Shaping a minibinder to a Streptomyces FabZ family protein

A helix-borne glutamate, lying among leucine, isoleucine and methionine side chains, was the most distinctive residue of the site. It belonged to a 3-hydroxyacyl-ACP dehydratase of the FabZ family from an unclassified Streptomyces, the target of a 72-residue, three-helix minibinder. All structures and binding effects described here were computational estimates, and only experiments could confirm them.

Target sequence: MLEHGEIRGRIPHAHPMLHVDRVLEMEPYDLIVTSKAITGSETCYARLGPGVGQPALRYPPSLLIESWGQGGALLWLERERTRGDAAGDAPVLAALRDITFHRGVHPGDTLRHTVRIDQYTASGVIMSGETRCEGNLVAEVGYALAVLRPSAGLV

Starting binder sequence: MSLFDEAFDLLVKVSLLKKKIDSAKMLSYFQQFVLAKNLYEEGKVSKEKVEKFFKKAIKYYKKELKEIEKEQ

Structure prediction before any mutation:
Amino acid sequence: MLEHGEIRGRIPHAHPMLHVDRVLEMEPYDLIVTSKAITGSETCYARLGPGVGQPALRYPPSLLIESWGQGGALLWLERERTRGDAAGDAPVLAALRDITFHRGVHPGDTLRHTVRIDQYTASGVIMSGETRCEGNLVAEVGYALAVLRPSAGLV
Amino acid sequence: MSLFDEAFDLLVKVSLLKKKIDSAKMLSYFQQFVLAKNLYEEGKVSKEKVEKFFKKAIKYYKKELKEIEKEQ
């Protein structure tokens, strides 16, 4: 298990775009389980006025998948670090398939992300997994391809 | 930064209106401008380069929003 203070700096993400609060479980570089609490103070809600209803407070699906994918980045970069390889590169999603959303989540909910690395390739990793909230299935990702990008090639 | 905030607000709006994520492009723009902001704060990329990227992301998400509105 890693607490949030131990997560900071392990991937290049930082506030307000670091969307992993804890690592709950890590199996030898094949699987990671993370958590992300959704609060009323999320940056995605920063411009909402008073009196908005719950539909406006649904956590955006794109940020949910980003949060899931940051777990994969933690797992992948931990393996690369123990091999002495990674420096200065950033994980970026190159392809996504078979994404299903079953229910919305809102402030007060905590996401449990499971990320499996199904295959290490020469240029990246292939991942799959799901997100649950209180045991209920929220989202599934059938296929995600991630690659490392040097900072100089970002733009 | 206002360009980041504008891009992020557009992402949220498009995400709430678009019921399926069927390509990586929407998320790739988000992920890259998150990284660009952090790299700028660390002094690894110029402000000009970061702002150009944020303007590109804003243009992309505005196009997505218009496409969604046409379908209604």
């Amino acid at each position: 298990m890693l607490e949030h203070g131990e997560i900071r700096g392990r991937i290049p993400h930082a506030h307000p775009m670091l969307h992993v609060d804890r690592v709950l479980e890590m199996e030898p570089y094949d699987l990671i389980v993370t958590s992300k609490a959704i609060t009323g103070s999320e940056t995605c809600y920063a411009r909402l006025g008073p009196g908005v209803g719950q539909p406006a407070l649904r956590y955006p699906p794109s940020l949910l998948i980003e949060s899931w994918g940051q777990g994969g980045a933690l797992l992948w970069l931990e393996r690369e670090r123990t091999r002495g390889d990674a420096a200065g590169d950033a994980p970026v999603l190159a392809a996504l398939r078979d994404i299903t959303f079953h229910r919305g989540v809102h402030p007060g909910d905590t996401l449990r992300h499971t990320v499996r690395i199904d295959q290490y390739t020469a240029s990246g990793v292939i991942m799959s997994g799901e997100t649950r909230c209180e045991g209920n299935l929220v989202a599934e990702v059938g296929y995600a391809l991630a690659v490392l990008r040097p900072s100089a090639g970002l733009v | 930064m206002s360009l980041f905030d504008e891009a992020f607000d557009l992402l949220v709006k498009v995400s709430l209106l678009k019921k399926k994520i069927d390509s990586a492009k929407m998320l790739s723009y988000f992920q890259q401008f998150v990284l660009a902001k952090n790299l700028y704060e660390e002094g690894k990329v110029s402000k000009e380069k970061v702002e150009k990227f944020f303007k590109k992301a804003i243009k992309y998400y505005k196009k997505e929003l218009k496409e969604i509105e046409k379908e209604q």

That glutamate, Glu66, faced the binder's second helix, as did the target strand carrying Leu93. The binder's first helix lay along target residues Pro16, Thr43, Cys44, Arg47 and Pro60, and its third reached Val155. Each new design was compared with the best so far, called the working design.

The first design combined V12N and V34S and was far more likely to bind than the start, by the model. In the first helix, Val12 had touched the target's Cys44 and Pro60, whereas Asn12 kept only Pro60. In the second, Ser34 retained valine's contact with target Met17 and added a hydrogen bond to Glu66. A hydroxyl plausibly suited that carboxylate, although the two mutations were not separated. Both entered the working design.

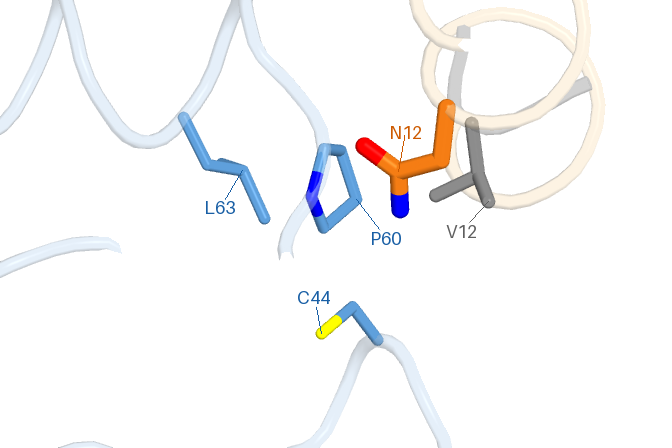
V12N beside target Cys44, Pro60 and Leu63, with the old side chain gray, the new one orange and target residues blue. In every panel, a dashed line is a polar contact in that particular model; the discussion ignores those that don't recur across predictions.

F8Y, F30Y and I68V together scored below the working design. Tyr8 kept the contacts of phenylalanine and added hydrogen bonds to target Thr43 and the Cys44 backbone, while Tyr30 bonded to target His19. Position 68, in the third helix, stayed clear of the target. However, the bond from binder Ser34 to target Glu66 disappeared, as did binder Leu27's contact with Leu93, possibly offsetting the gains.

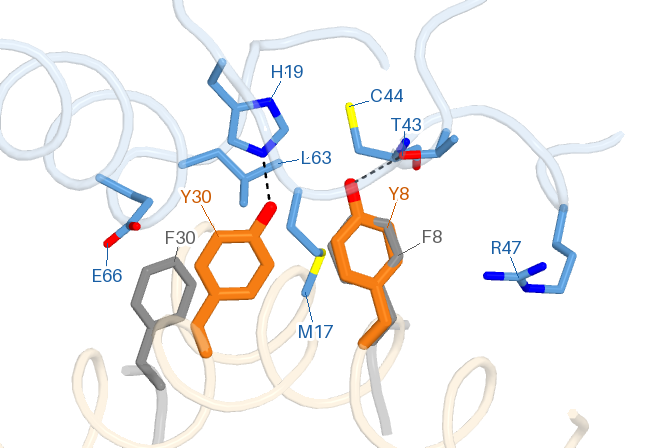
F8Y and F30Y among target Met17, His19, Thr43, Cys44 and Glu66.

Pairing F30Y with Q32I was predicted to impair binding. This time the Tyr30 hydroxyl bonded to target Ser62, and Ile32 gave up the contact that glutamine had made with target Leu154. The binder shifted and lost the salt bridge from its Asp5 to the target's Arg47. Neither mutation was kept.

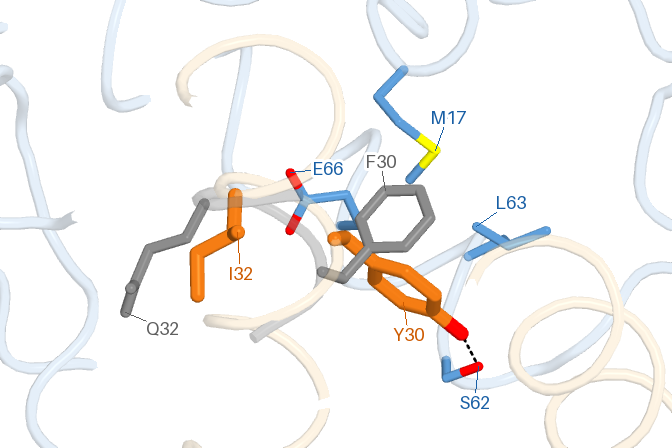
F30Y and Q32I with target Met17, Ser62, Leu63 and Glu66, the old binder overlaid on the new pose.

A design carrying F4Q, S15G and V50I scored far below the working design, and the model could not place it reliably. In the first helix, Phe4 had rested against target Pro16, and Ser15 had hydrogen-bonded to Ser62; Val50, in the third, had only grazed Val155. Losing a ring and a hydroxyl, with glycine perhaps loosening the helix, could explain the result.

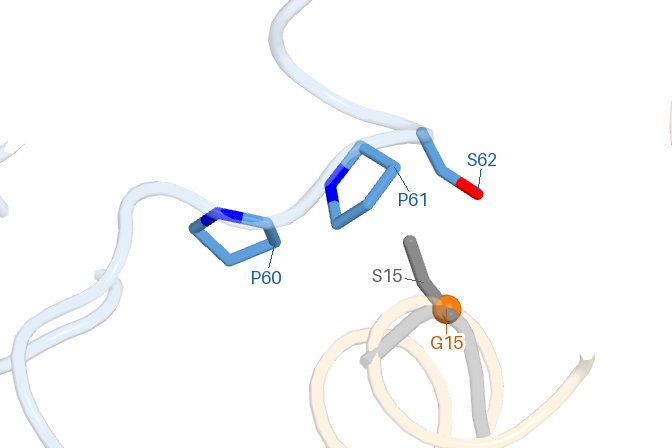
S15G near target Pro60, Pro61 and Ser62, the variant overlaid on the earlier pose.

Q31H with K49H was predicted to be harmful. Gln31, in the second helix, had hydrogen-bonded to the backbone of target Leu93. His31 stayed against Val92 and Leu93 but bonded to Glu66 instead, while His49 in the third helix met target Val155. The rigid ring may have served the strand backbone less well than a flexible amide.

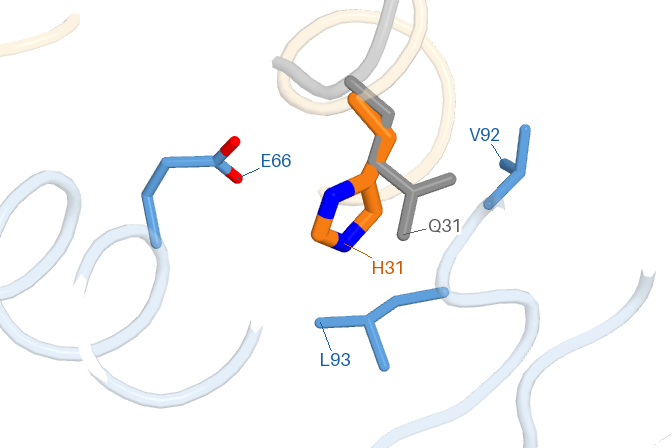
Q31H beside target Glu66, Val92 and Leu93.

The combination of L16Y, Q31I and N38V was much less likely to bind, by the model, and had no dependable placement. Leu16 had fitted against target Arg58, Pro60 and Pro61, where tyrosine may have been too large. The other mutations removed second-helix amides that had bonded to the target backbone, Gln31 at Leu93 and Asn38 at Pro12. Isoleucine and valine side chains could not replace those bonds.

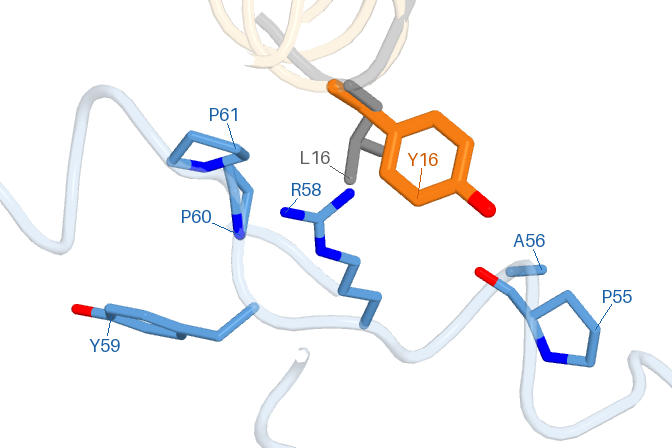
L16Y near target Arg58, Pro60 and Pro61, the variant overlaid on the earlier pose.

D5W, L35Y and N38Y were predicted to impair binding severely. Trp5 replaced aspartate's salt bridge to target Arg47 with a glancing contact, and Tyr38 lost the bond to the Pro12 backbone. In the second helix, Tyr35 left target Leu154 and bonded to the Pro91 backbone, which apparently did not compensate.

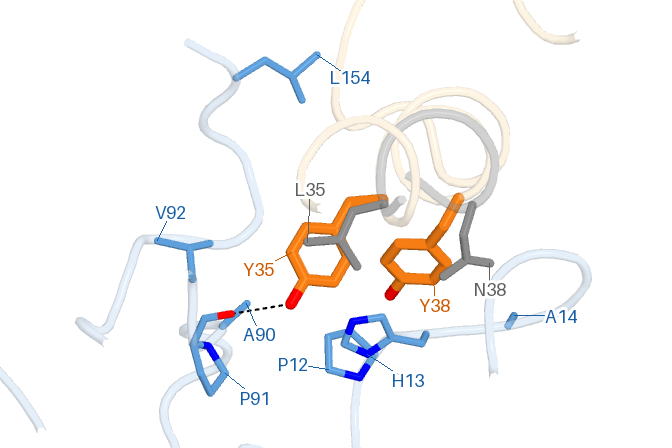
L35Y and N38Y among target Pro12, His13, Pro91 and Leu154.

N12V with V45I scored well below the working design. The restored Val12 touched target Cys44 in place of Pro60, and the salt bridge from binder Asp5 to Arg47 was lost. Ile45, in a binder loop, merely firmed up a contact with target Val155. This suggested that Asn12 had contributed to the first design's gain, although the reversion was not isolated.

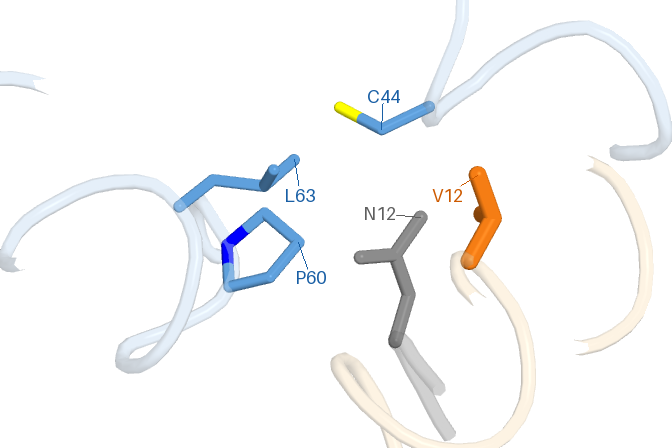
N12V beside target Cys44, Pro60 and Leu63.

Introducing N38Y and K49F was predicted to be very harmful. Tyr38 lay against target Pro12 and Ala14 without asparagine's backbone hydrogen bond, and binder Ser34 lost its bond to Glu66. Phe49 made closer contact with target Val155 than lysine had. Extra aromatic surface seemed a poor exchange for these polar links.

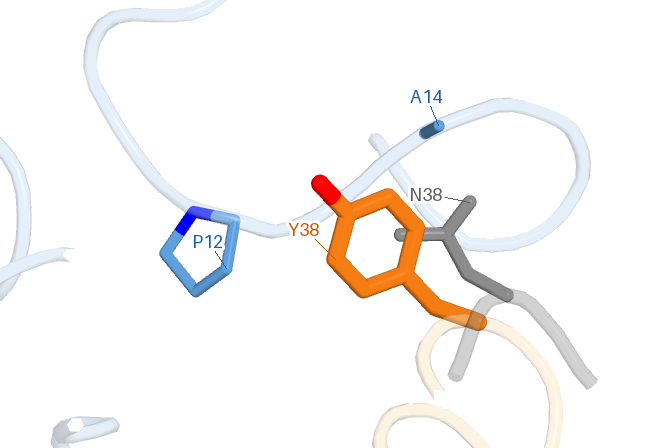
N38Y beside target Pro12 and Ala14.

L11F, K25S and F30Y were together predicted to improve binding. In the first helix, Leu11 had only brushed target Ser62, whereas Phe11 reached the hydrophobic Leu63. Tyr30 gained contact with target Met17 and a hydrogen bond to His19, and position 25 remained off the interface. The binder shifted, giving up its Asp5 salt bridge to Arg47. Since F30Y had also appeared in lower-scoring designs, any benefit from it probably depended on context. All three mutations joined the working design.

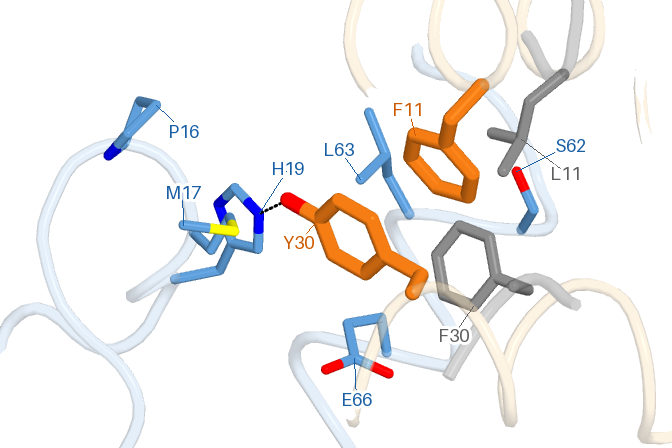
F30Y and L11F among target Met17, His19, Ser62, Leu63 and Glu66.

With N12T and N38Y, the binder was far less likely to bind, by the model, and no reliable arrangement emerged. Asn12 had by then rested against target Cys44, while Asn38 only skimmed Pro12, so lost contacts explained little. Threonine, branched like valine, may have fitted position 12 poorly, or tyrosine may have crowded position 38.

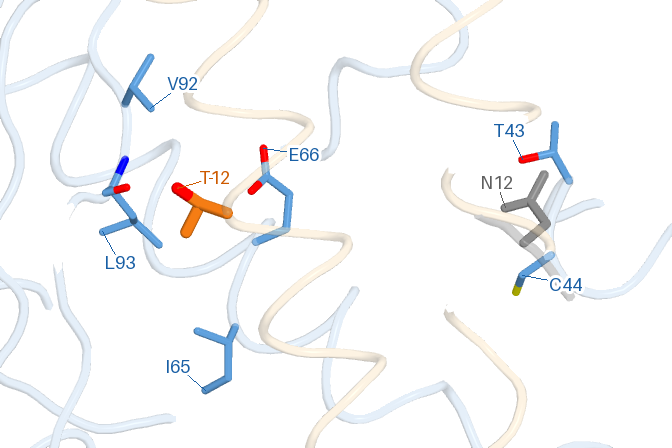
N12T with target residues including Thr43 and Cys44, the variant overlaid on the earlier pose.

S15A, S28D and F53Y scored far below the working design. Position 15 moved from target Pro60 to Pro61, and Asp28 lost serine's faint contact with Val92 and Leu93, hydrophobic residues ill suited to a charge. Tyr53, in the third helix, added a bond to the target's Val155 backbone. The binder shifted, and its Phe8 left Pro16 and Thr43.

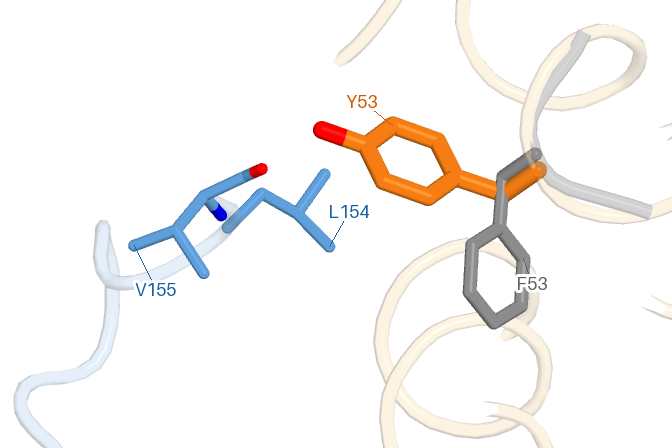
F53Y beside target Leu154 and Val155, the old binder overlaid on the new pose.

Y30L, Q31N and L39I were predicted to impair binding greatly. Leu30 lost tyrosine's bond to target His19 and its contacts with Met17 and Leu63. The shorter Asn31 still bonded to the target's Leu93 backbone but no longer reached Glu66. Ile39 kept target Ser151 and added Leu154. Reduced reach at positions 30 and 31 was a likely cause.

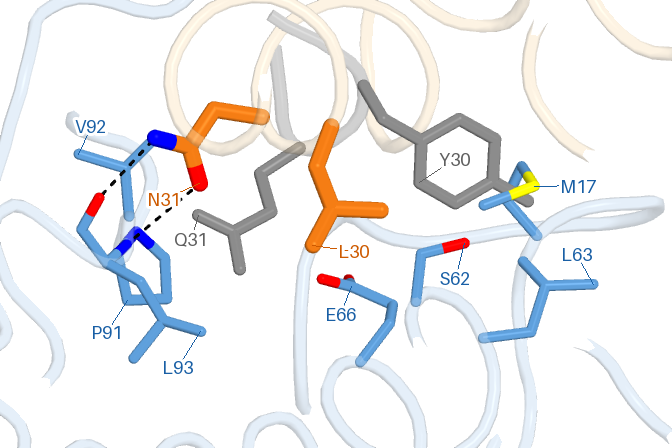
Y30L and Q31N among target Met17, Ser62, Glu66, Val92 and Leu93.

F4A with N12R was predicted to be strongly harmful. Ala4 lost the contact that phenylalanine had made with target Met17. Arg12 stayed against target Cys44 and bonded to the Thr43 backbone, but it brought a positive charge close to Arg47. Repulsion, the missing ring or both may have been responsible.

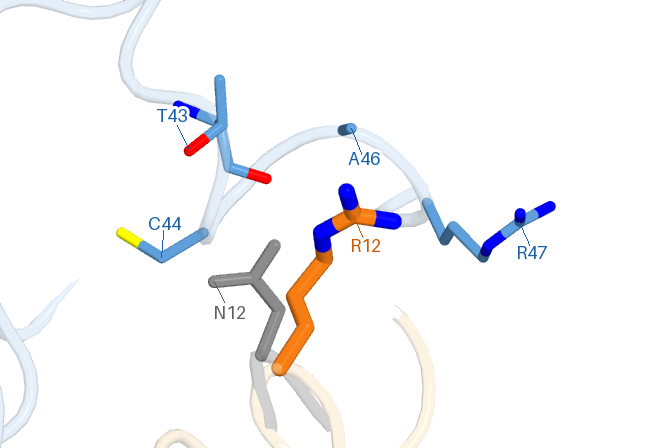
N12R beside target Thr43, Cys44, Ala46 and Arg47.

The design with F8Y, S23N and F53V scored above the working design. Tyr8 kept target Pro16 and Thr43, added Met17, and hydrogen-bonded to Thr43 and the Pro16 backbone. Asn23, in a loop, came just within reach of target Leu96, and Val53 kept Val155 while releasing Leu154. The new hydroxyl offered the readiest explanation, but F8Y was not isolated and had earlier been part of a lower-scoring design. All three were carried forward.

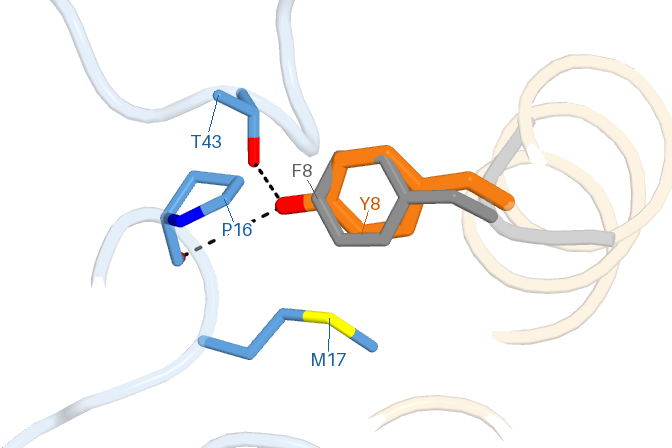
F8Y beside target Pro16, Met17 and Thr43.

Y29M, E41D and E42K were predicted to be harmless, scoring about level with the working design. None of these second-helix positions had lasting contact with the target before or after, consistent with their tolerance of change. They were not retained.

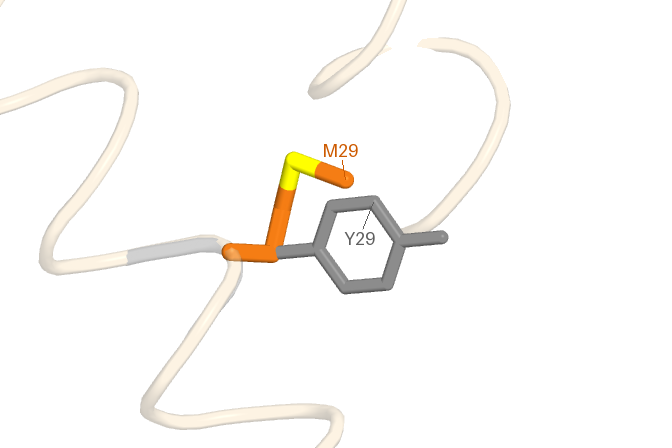
Y29M, with no target residue near enough to be drawn.

The best design overall therefore carried F8Y, L11F, V12N, S23N, K25S, F30Y, V34S and F53V. It scored far above the start, and its interface was modelled with confidence.

Final binder sequence: MSLFDEAYDLFNKVSLLKKKIDNASMLSYYQQFSLAKNLYEEGKVSKEKVEKVFKKAIKYYKKELKEIEKEQ

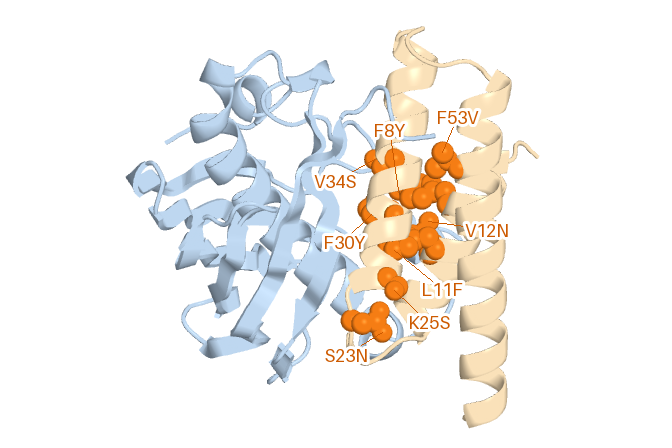
The final complex, with the target pale blue, the binder pale orange and side chains differing from the start as orange spheres.

The predictions favored a first helix with aromatic residues at positions 4, 8 and 11, covering target Pro16, Met17 and Leu63, and a tyrosine hydroxyl at position 8 for Thr43. They also favored Asn12 beside target Cys44, while binder Asp9 supplied the final salt bridge to Arg47. Binder Ile21 and Leu27 provided hydrophobic contact around target Pro61, Ile65 and Leu93. In the second helix, the preferred residues were Tyr30 reaching target His19, Gln31 linking Glu66 to the Leu93 backbone, a small Ser34 against Met17, and Asn38 bonding to the Pro12 backbone.

Because mutations were made in groups, the warnings remained inferences. The predictions argued against valine, threonine or arginine at binder position 12, tyrosine or valine at 38, replacing Gln31, and removing the Phe4 ring or the Ser15 hydroxyl. Added hydrogen bonds alone did not guarantee a better predicted design, particularly when existing contacts were lost.